# Reading a minibinder interface on ketosteroid isomerase

The starting design was a 91-residue minibinder set against a mostly β-strand surface of ketosteroid isomerase from Sphingomonadales.

Target sequence: MGRQDVRGIAADYAALMAAGHMDQAALKYWHEDIATFEAVPGEHAETRGRAETAAKAEWWAANHEIHGFRSEGPFVNGDSFLIVMDLDVTPNGGARTHVREIVGYKVAGGKVVEERYYY

Starting binder sequence: MEEREFRAGGRRVRVFIFFNPGTSPRQRERVRELVRRFEEGVRRGEDPERLFERLERALRRTVRLKDLLLFVEDDYVVLVVVVEADSEEDR

Folding the sequences together gives this model.
Amino acid sequence: MGRQDVRGIAADYAALMAAGHMDQAALKYWHEDIATFEAVPGEHAETRGRAETAAKAEWWAANHEIHGFRSEGPFVNGDSFLIVMDLDVTPNGGARTHVREIVGYKVAGGKVVEERYYY
Amino acid sequence: MEEREFRAGGRRVRVFIFFNPGTSPRQRERVRELVRRFEEGVRRGEDPERLFERLERALRRTVRLKDLLLFVEDDYVVLVVVVEADSEEDR
Repeated sequence: MGRQDVRGIAADYAALMAAGHMDQAALKYWHEDIATFEAVPGEHAETRGRAETAAKAEWWAANHEIHGFRSEGPFVNGDSFLIVMDLDVTPNGGARTHVREIVGYKVAGGKVVEERYYY
Repeated sequence: MEEREFRAGGRRVRVFIFFNPGTSPRQRERVRELVRRFEEGVRRGEDPERLFERLERALRRTVRLKDLLLFVEDDYVVLVVVVEADSEEDR
């Protein structure tokens, strides 16, 4: 393996996520020009840059109650890694549900430049 | 989302299949058949990278793919198949 920094980044990112420290993960690892992509069309389906991506995260947090979170991984390939996520959430105005999804990440220059959701 | 997990050759093998809601039952079953061939190859100890190349060619003749990913290390093989919408291609 010729890219130990990606493996280290993925492990640390996943550990921060598992500990509920997503603000720290964002501060440490999001590239200025981070791009995110949701699996379905919608208002937040694509974001560009830290500000838009943080706004999506804030919107999501304001509209869901999180009861539980688990993750599996990371699974690494070259400059990419994958994390499997399980969330026990209640969306505002909705019923408590279990969400299971996959998030793929691309790394460049020691920073996460892309975050892509599969659900 | 469809998931499979098994162990082969000291590796944990994980497979995830995401179908677009518009993907027909026939297309879904064909995709499952092709993925089973990949899984069988991994069980036989064939090279996952070569199996993946073969799988990609077969899948692209069958459906449109939004994404197709492979993650291989000493202790795991992870395959992700994401099937794209094909409502216009059903004609």

Every structure and binding outcome here came from computation, with no experimental measurement behind it.

The binder's third strand ran along the target. Its Phe71 lay against target Phe75, Val76, Asn77, Phe81 and Leu82, with binder Tyr76 and Val78 also meeting Phe75. Binder Phe18, Asp67, Leu69 and Val82 gathered around target Tyr118, while binder Phe16 covered target Val84 and Ile102. Salt bridges joined binder Glu3, Arg14 and Glu73 to target Arg100, Glu72 and Arg7, respectively.

## 1. Candidate L70F

With L70F, the binder's predicted hold on the target was essentially unchanged. This third-strand position hydrogen-bonded to target Asn77 through its backbone, which phenylalanine did equally well. Binder Lys66 lost its hydrogen bond to the backbone of target Ala39 at no evident cost. The starting design remained the running best.

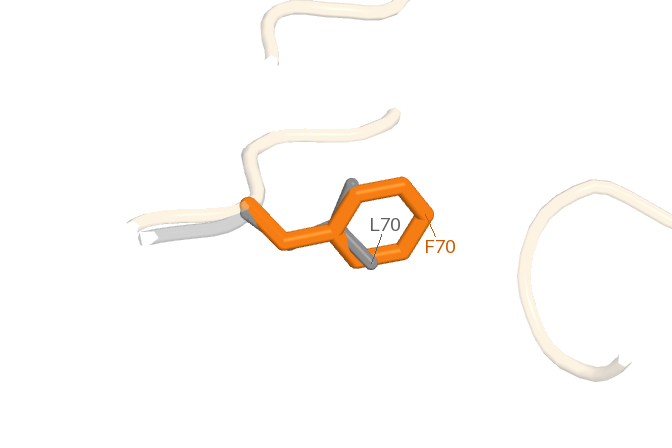
L70F is shown with the old side chain gray and the new one orange; target residues, blue in these close-ups, are too distant to appear. The close-ups each come from a single predicted structure, whose polar contacts are dashed; the text counts only contacts that most of the models share.

## 2. Candidate E3R, E73D, V82P

For E3R, E73D and V82P, the predicted outcome was a loss of affinity. On the first strand, arginine gave up Glu3's salt bridge to target Arg100 and only grazed target Glu72. Binder Asp73 still paired with target Arg7, and Pro82 still touched target Tyr118. The lost charge pair or a proline within the fourth strand may have been responsible. None was kept.

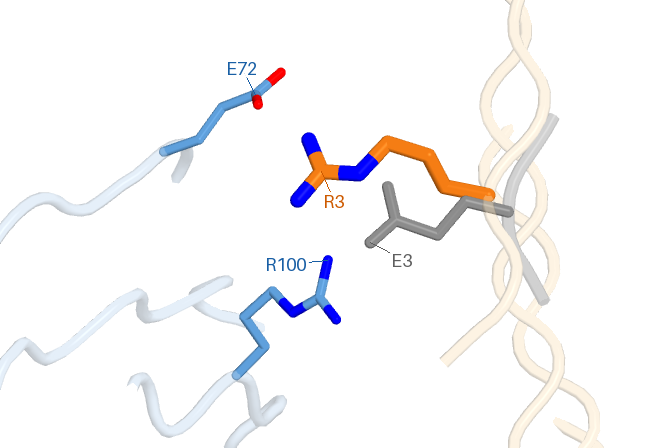
E3R is shown with target Glu72 and Arg100.

## 3. Candidate E3L, K66E, D67V

Evaluated together, E3L, K66E and D67V were predicted to bind far more weakly than the running best. No reliable placement emerged, so the new contacts were unknown. Leucine could not reproduce Glu3's salt bridge, nor valine Asp67's side-chain hydrogen bond to target Tyr118, and binder position 66 reversed charge. Any of these could have contributed, and all were dropped.

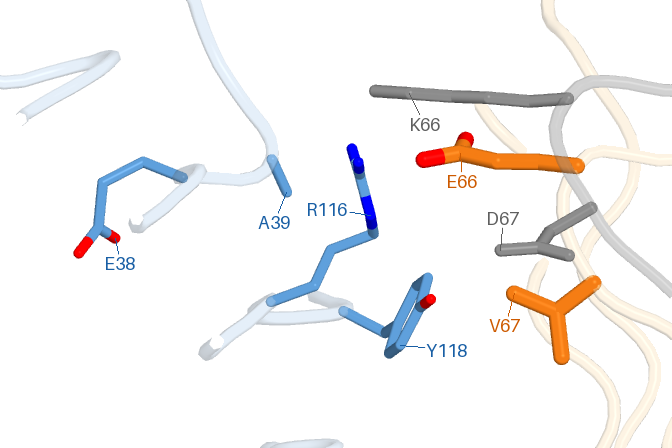
D67V and K66E are shown with target Glu38, Ala39, Arg116 and Tyr118.

## 4. Candidate F16K, E73D, Y76M

For F16K, E73D and Y76M, predicted binding was much lower, and the binder could not be positioned with confidence. Lysine brought charge to a second-strand site that had covered hydrophobic target Val84 and Ile102. Methionine removed the ring that had rested on target Phe75, and aspartate shortened the partner of target Arg7. Their effects could not be separated, and the set was discarded.

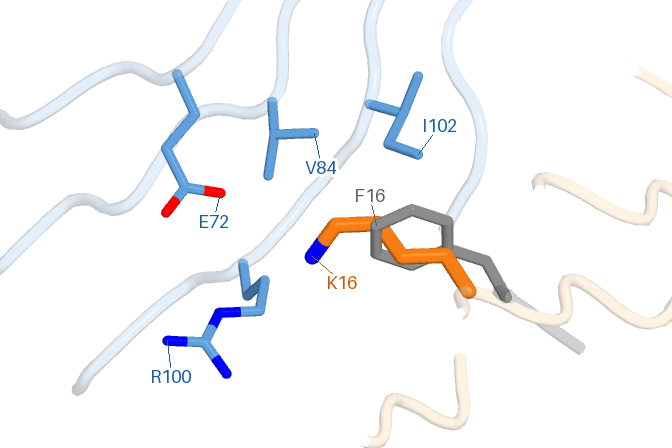
F16K is shown with target Glu72, Val84, Arg100 and Ile102.

## 5. Candidate E3I, R12Y, V78H

E3I, R12Y and V78H yielded a binder expected to grip far less firmly than the running best, with no trustworthy model of the complex. Binder Arg12 had only brushed target Glu72. Likelier causes were removing the acid facing target Arg100 or putting polar histidine where Val78 had met target Phe75. The starting design stayed.

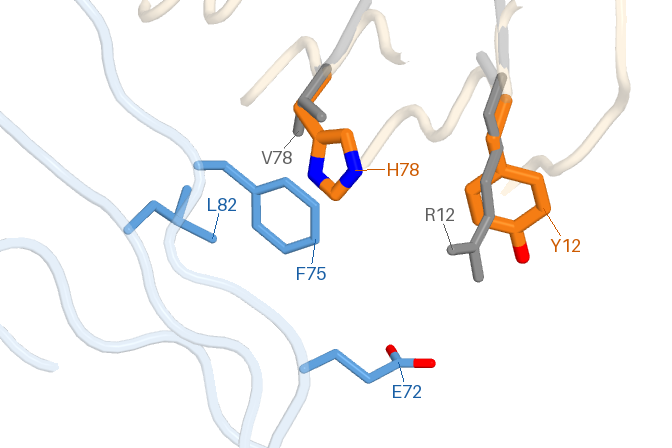
V78H and R12Y are shown with target Glu72, Phe75 and Leu82.

## 6. Candidate E73P

Once E73P was made, the predicted interaction was undermined. Proline lost the salt bridge to target Arg7 and scarcely reached target Val76. Hydrogen bonds from binder Leu70 to target Asn77 and from binder Tyr76 to the backbone of target Val76 also vanished. This suggested that proline disturbed the third strand's alignment here, and it was not retained.

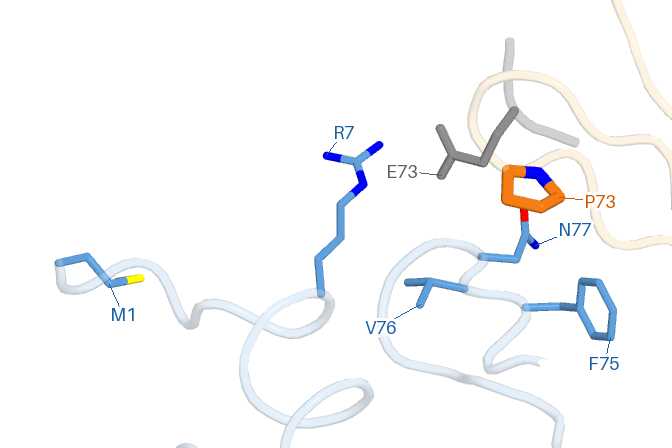
E73P is shown with target Arg7, Phe75, Val76 and Asn77.

## 7. Candidate D67S, L69A, F71L

With D67S, L69A and F71L, the modelled hold loosened sharply. All three shrank third-strand side chains. Binder Ser67 lost the hydrogen bond to target Tyr118, Ala69 made no lasting contact, and Leu71 no longer reached target Val76 or Phe81. Binder Leu70's backbone bond disappeared too. The strand probably filled the surface less well, and the candidate was set aside.

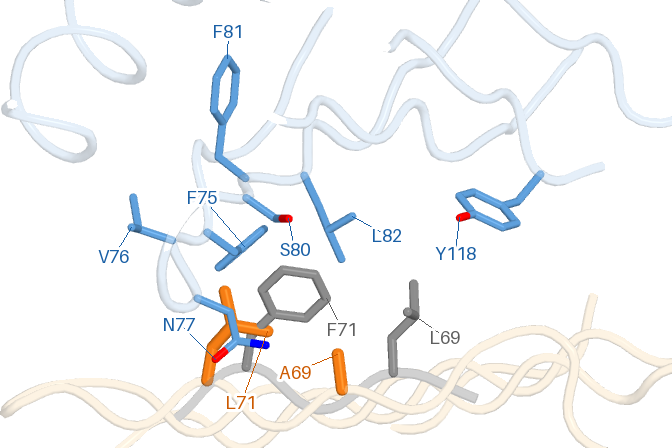
F71L and L69A are shown with target Phe75, Val76, Asn77, Phe81, Leu82 and Tyr118.

## 8. Candidate R44A, E73L, Y76F

R44A, E73L and Y76F brought a large predicted loss of affinity. Binder position 44, in a helix, had no stable target contact either way. Leu73 could not form the Arg7 salt bridge, and Phe76 lacked the hydroxyl to bond with target Val76. Binder Asp67 and Leu70 lost their hydrogen bonds, and Phe71 left target Phe75. New packing elsewhere apparently could not compensate, so nothing was carried forward.

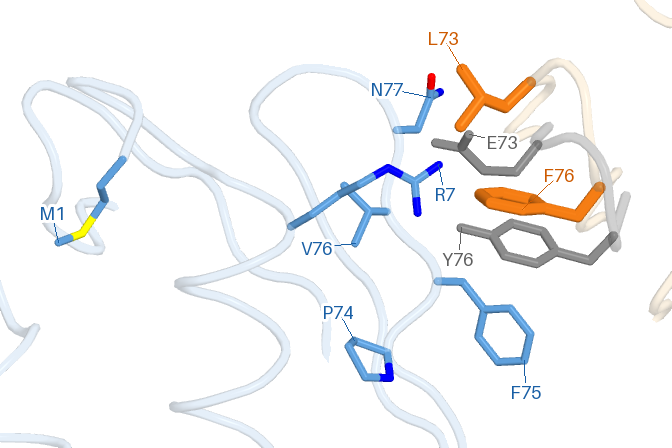
Y76F and E73L are shown with target Arg7, Phe75, Val76 and Asn77.

## 9. Candidate V72P

On evaluation, V72P was predicted to bind more strongly than the running best. Binder Val72 had only skimmed target Val76, whereas proline settled against target Asn77. Proline restricts the backbone, and here it may have favored a shape that suited the target, unlike proline one position later. This candidate became the running best.

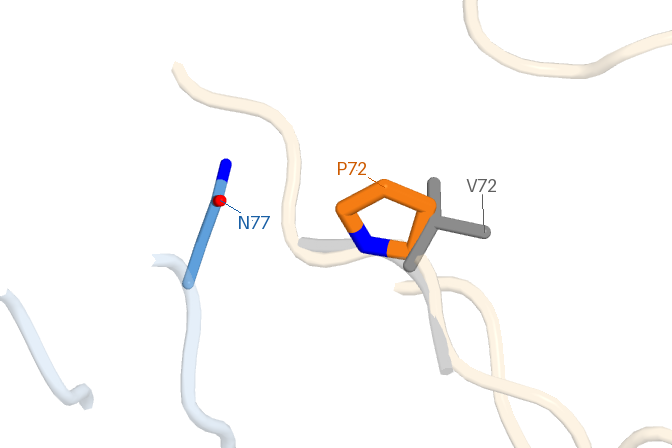
V72P is shown with target Asn77.

## 10. Candidate F18V, E73N, V82A

For F18V, E73N and V82A, predicted binding was higher. Binder Val18 kept target Tyr118 and Tyr119 but released Ile102, and Ala82 still met Tyr118. Binder Val80 gained contact with target Leu82 and Ile102, perhaps because smaller neighbors let the sheet sit closer. Asn73 gave up the Arg7 salt bridge, which was thus dispensable in this setting. No substitution could be credited alone, and all three joined V72P in the running best.

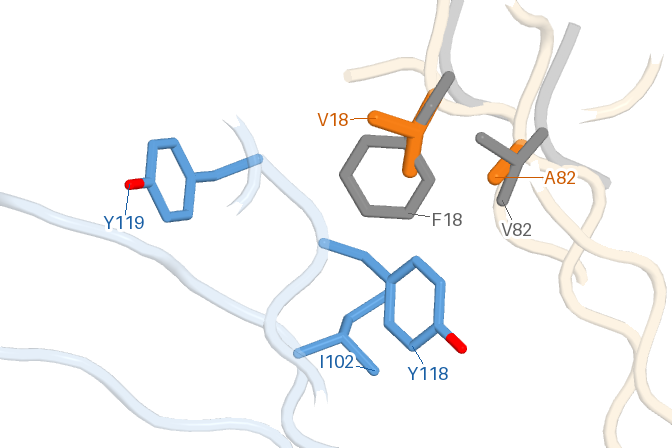
F18V and V82A are shown with target Ile102, Tyr118 and Tyr119.

## 11. Candidate L69H

L69H yielded a binder predicted to grip less firmly than the running best. Histidine kept leucine's packing against target Tyr118 and added a hydrogen bond to it, while binder Asp67 gained a salt bridge to target Arg116. These contacts did not explain the decline, though partly burying a polar ring may have been costly. Leucine stayed.

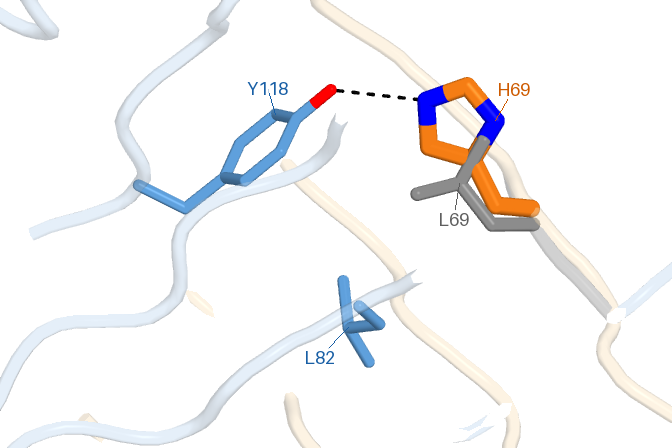
L69H is shown with target Leu82 and Tyr118.

## 12. Candidate L69I

Once L69I was made, the predicted interaction was largely preserved. Isoleucine, similarly sized and hydrophobic, touched target Leu82 as well as Tyr118. Meanwhile binder Pro72 lost target Asn77, and binder Val80 lost target Leu82. The trade appeared even, and the substitution was not adopted.

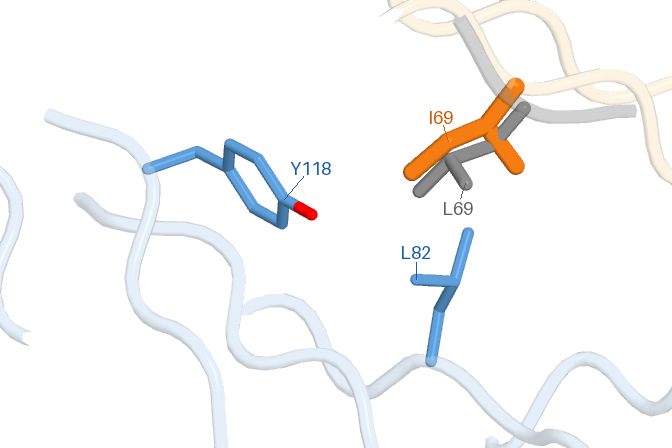
L69I is shown with target Leu82 and Tyr118.

## 13. Candidate K66Q

With K66Q, the computed hold stayed about the same. Binder Lys66 had hydrogen-bonded to the backbone of target Ala39; glutamine bonded instead to the backbone of target Tyr117 and leaned on Tyr118. A positive charge therefore seemed unnecessary here. The running best kept lysine.

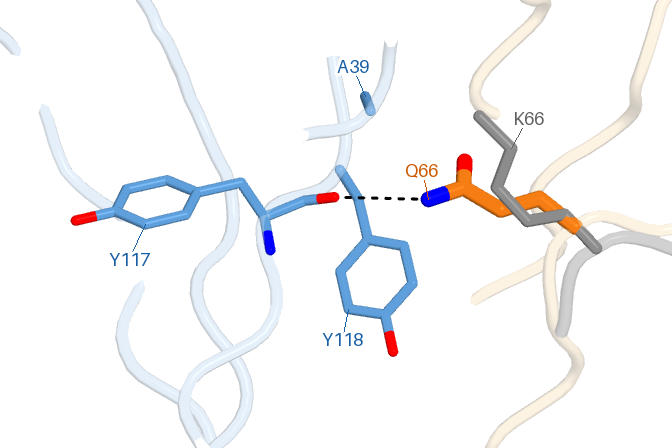
K66Q is shown with target Ala39, Tyr117 and Tyr118.

## 14. Candidate F16M

For F16M, the prediction was no real change in affinity. Methionine covered target Val84 and Ile102 as phenylalanine had, suggesting that this patch needed hydrophobic bulk but not necessarily a ring. Phenylalanine was retained.

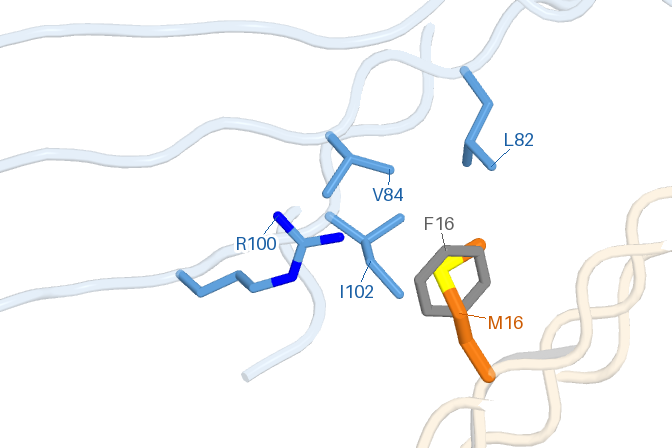
F16M is shown with target Leu82, Val84, Arg100 and Ile102.

## 15. Candidate F16Y, L69I, F71W

Evaluated together, F16Y, L69I and F71W were predicted to bind much more weakly than the running best. Each new side chain kept its predecessor's partners. However, binder Leu70 and Pro72 lost their contacts with target Asn77, and binder Val80 lost target Leu82. Since L69I alone had been neutral, suspicion fell on the bulkier Trp71, the hydroxyl of Tyr16, or the combination. None was kept.

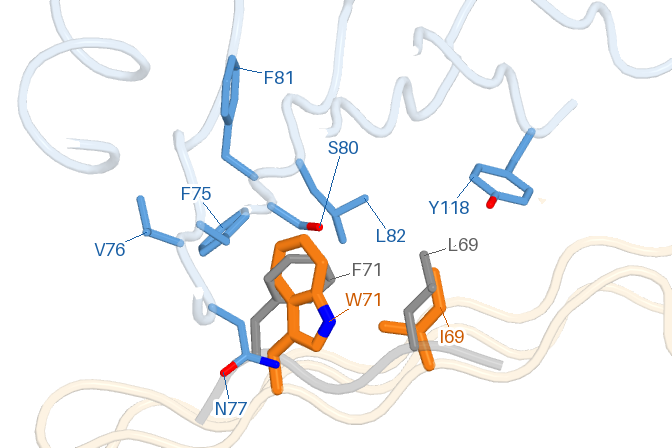
F71W and L69I are shown with target Phe75, Asn77, Phe81, Leu82 and Tyr118.

## 16. Candidate R14M

For R14M, predicted binding was steady. On the second strand, Arg14 had paired with target Glu72 while sitting near the like charge of target Arg100. Methionine removed both attraction and repulsion and lay against target Phe75, changes that plausibly cancelled. The running best was unchanged.

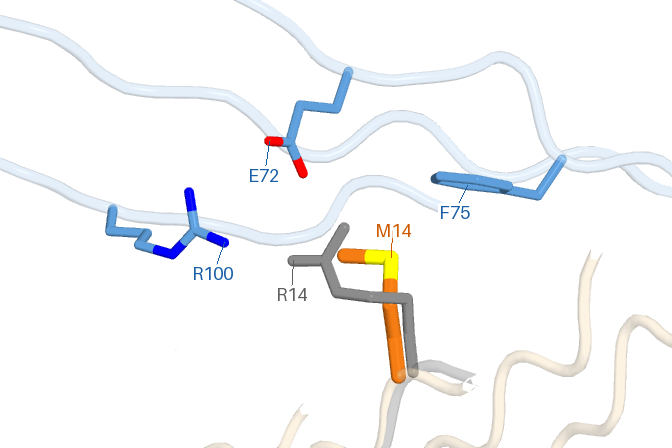
R14M is shown with target Glu72, Phe75 and Arg100.

## The final design

The overall best was candidate 10, carrying F18V, V72P, E73N and V82A. It was predicted to bind far better than the start, with a confidently modelled interface.

Final binder sequence: MEEREFRAGGRRVRVFIVFNPGTSPRQRERVRELVRRFEEGVRRGEDPERLFERLERALRRTVRLKDLLLFPNDDYVVLVVAVEADSEEDR

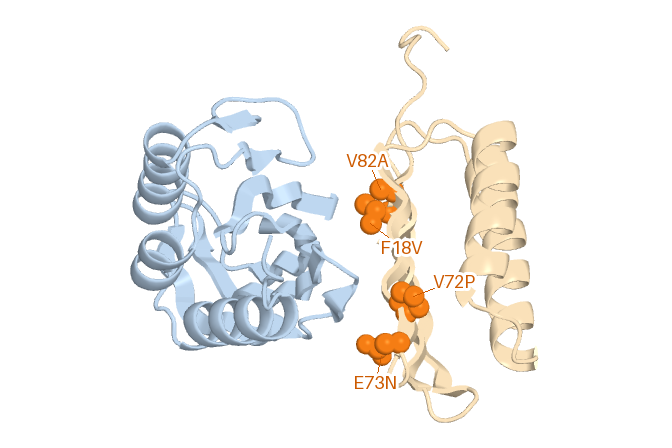
The final complex is shown with the target pale blue, the binder pale orange and the side chains that differ from the start as orange spheres.

## What the predictions favored

The predictions favored a closely fitted third strand, with binder Phe71 spread over the target surface from Phe75 to Leu82 and Pro72 against target Asn77. Every candidate seen to lose binder Leu70's backbone bond to Asn77 fared worse. Around target Tyr118, they favored leucine or isoleucine at binder position 69 and, as a set with Asn73, the small Val18 and Ala82. Target Val84 and Ile102 accepted phenylalanine or methionine at binder position 16, while binder positions 14 and 66 tolerated uncharged replacements.

Binder Glu3 opposite target Arg100, Asp67 bonding to target Tyr118, and Tyr76 and Val78 on target Phe75 seemed worth keeping, although each was changed only alongside other substitutions. The clearest things to avoid were histidine at binder position 69 and proline at 73. More tentatively, the predictions disfavored resizing Phe71 or placing polar side chains against the target's hydrophobic patches.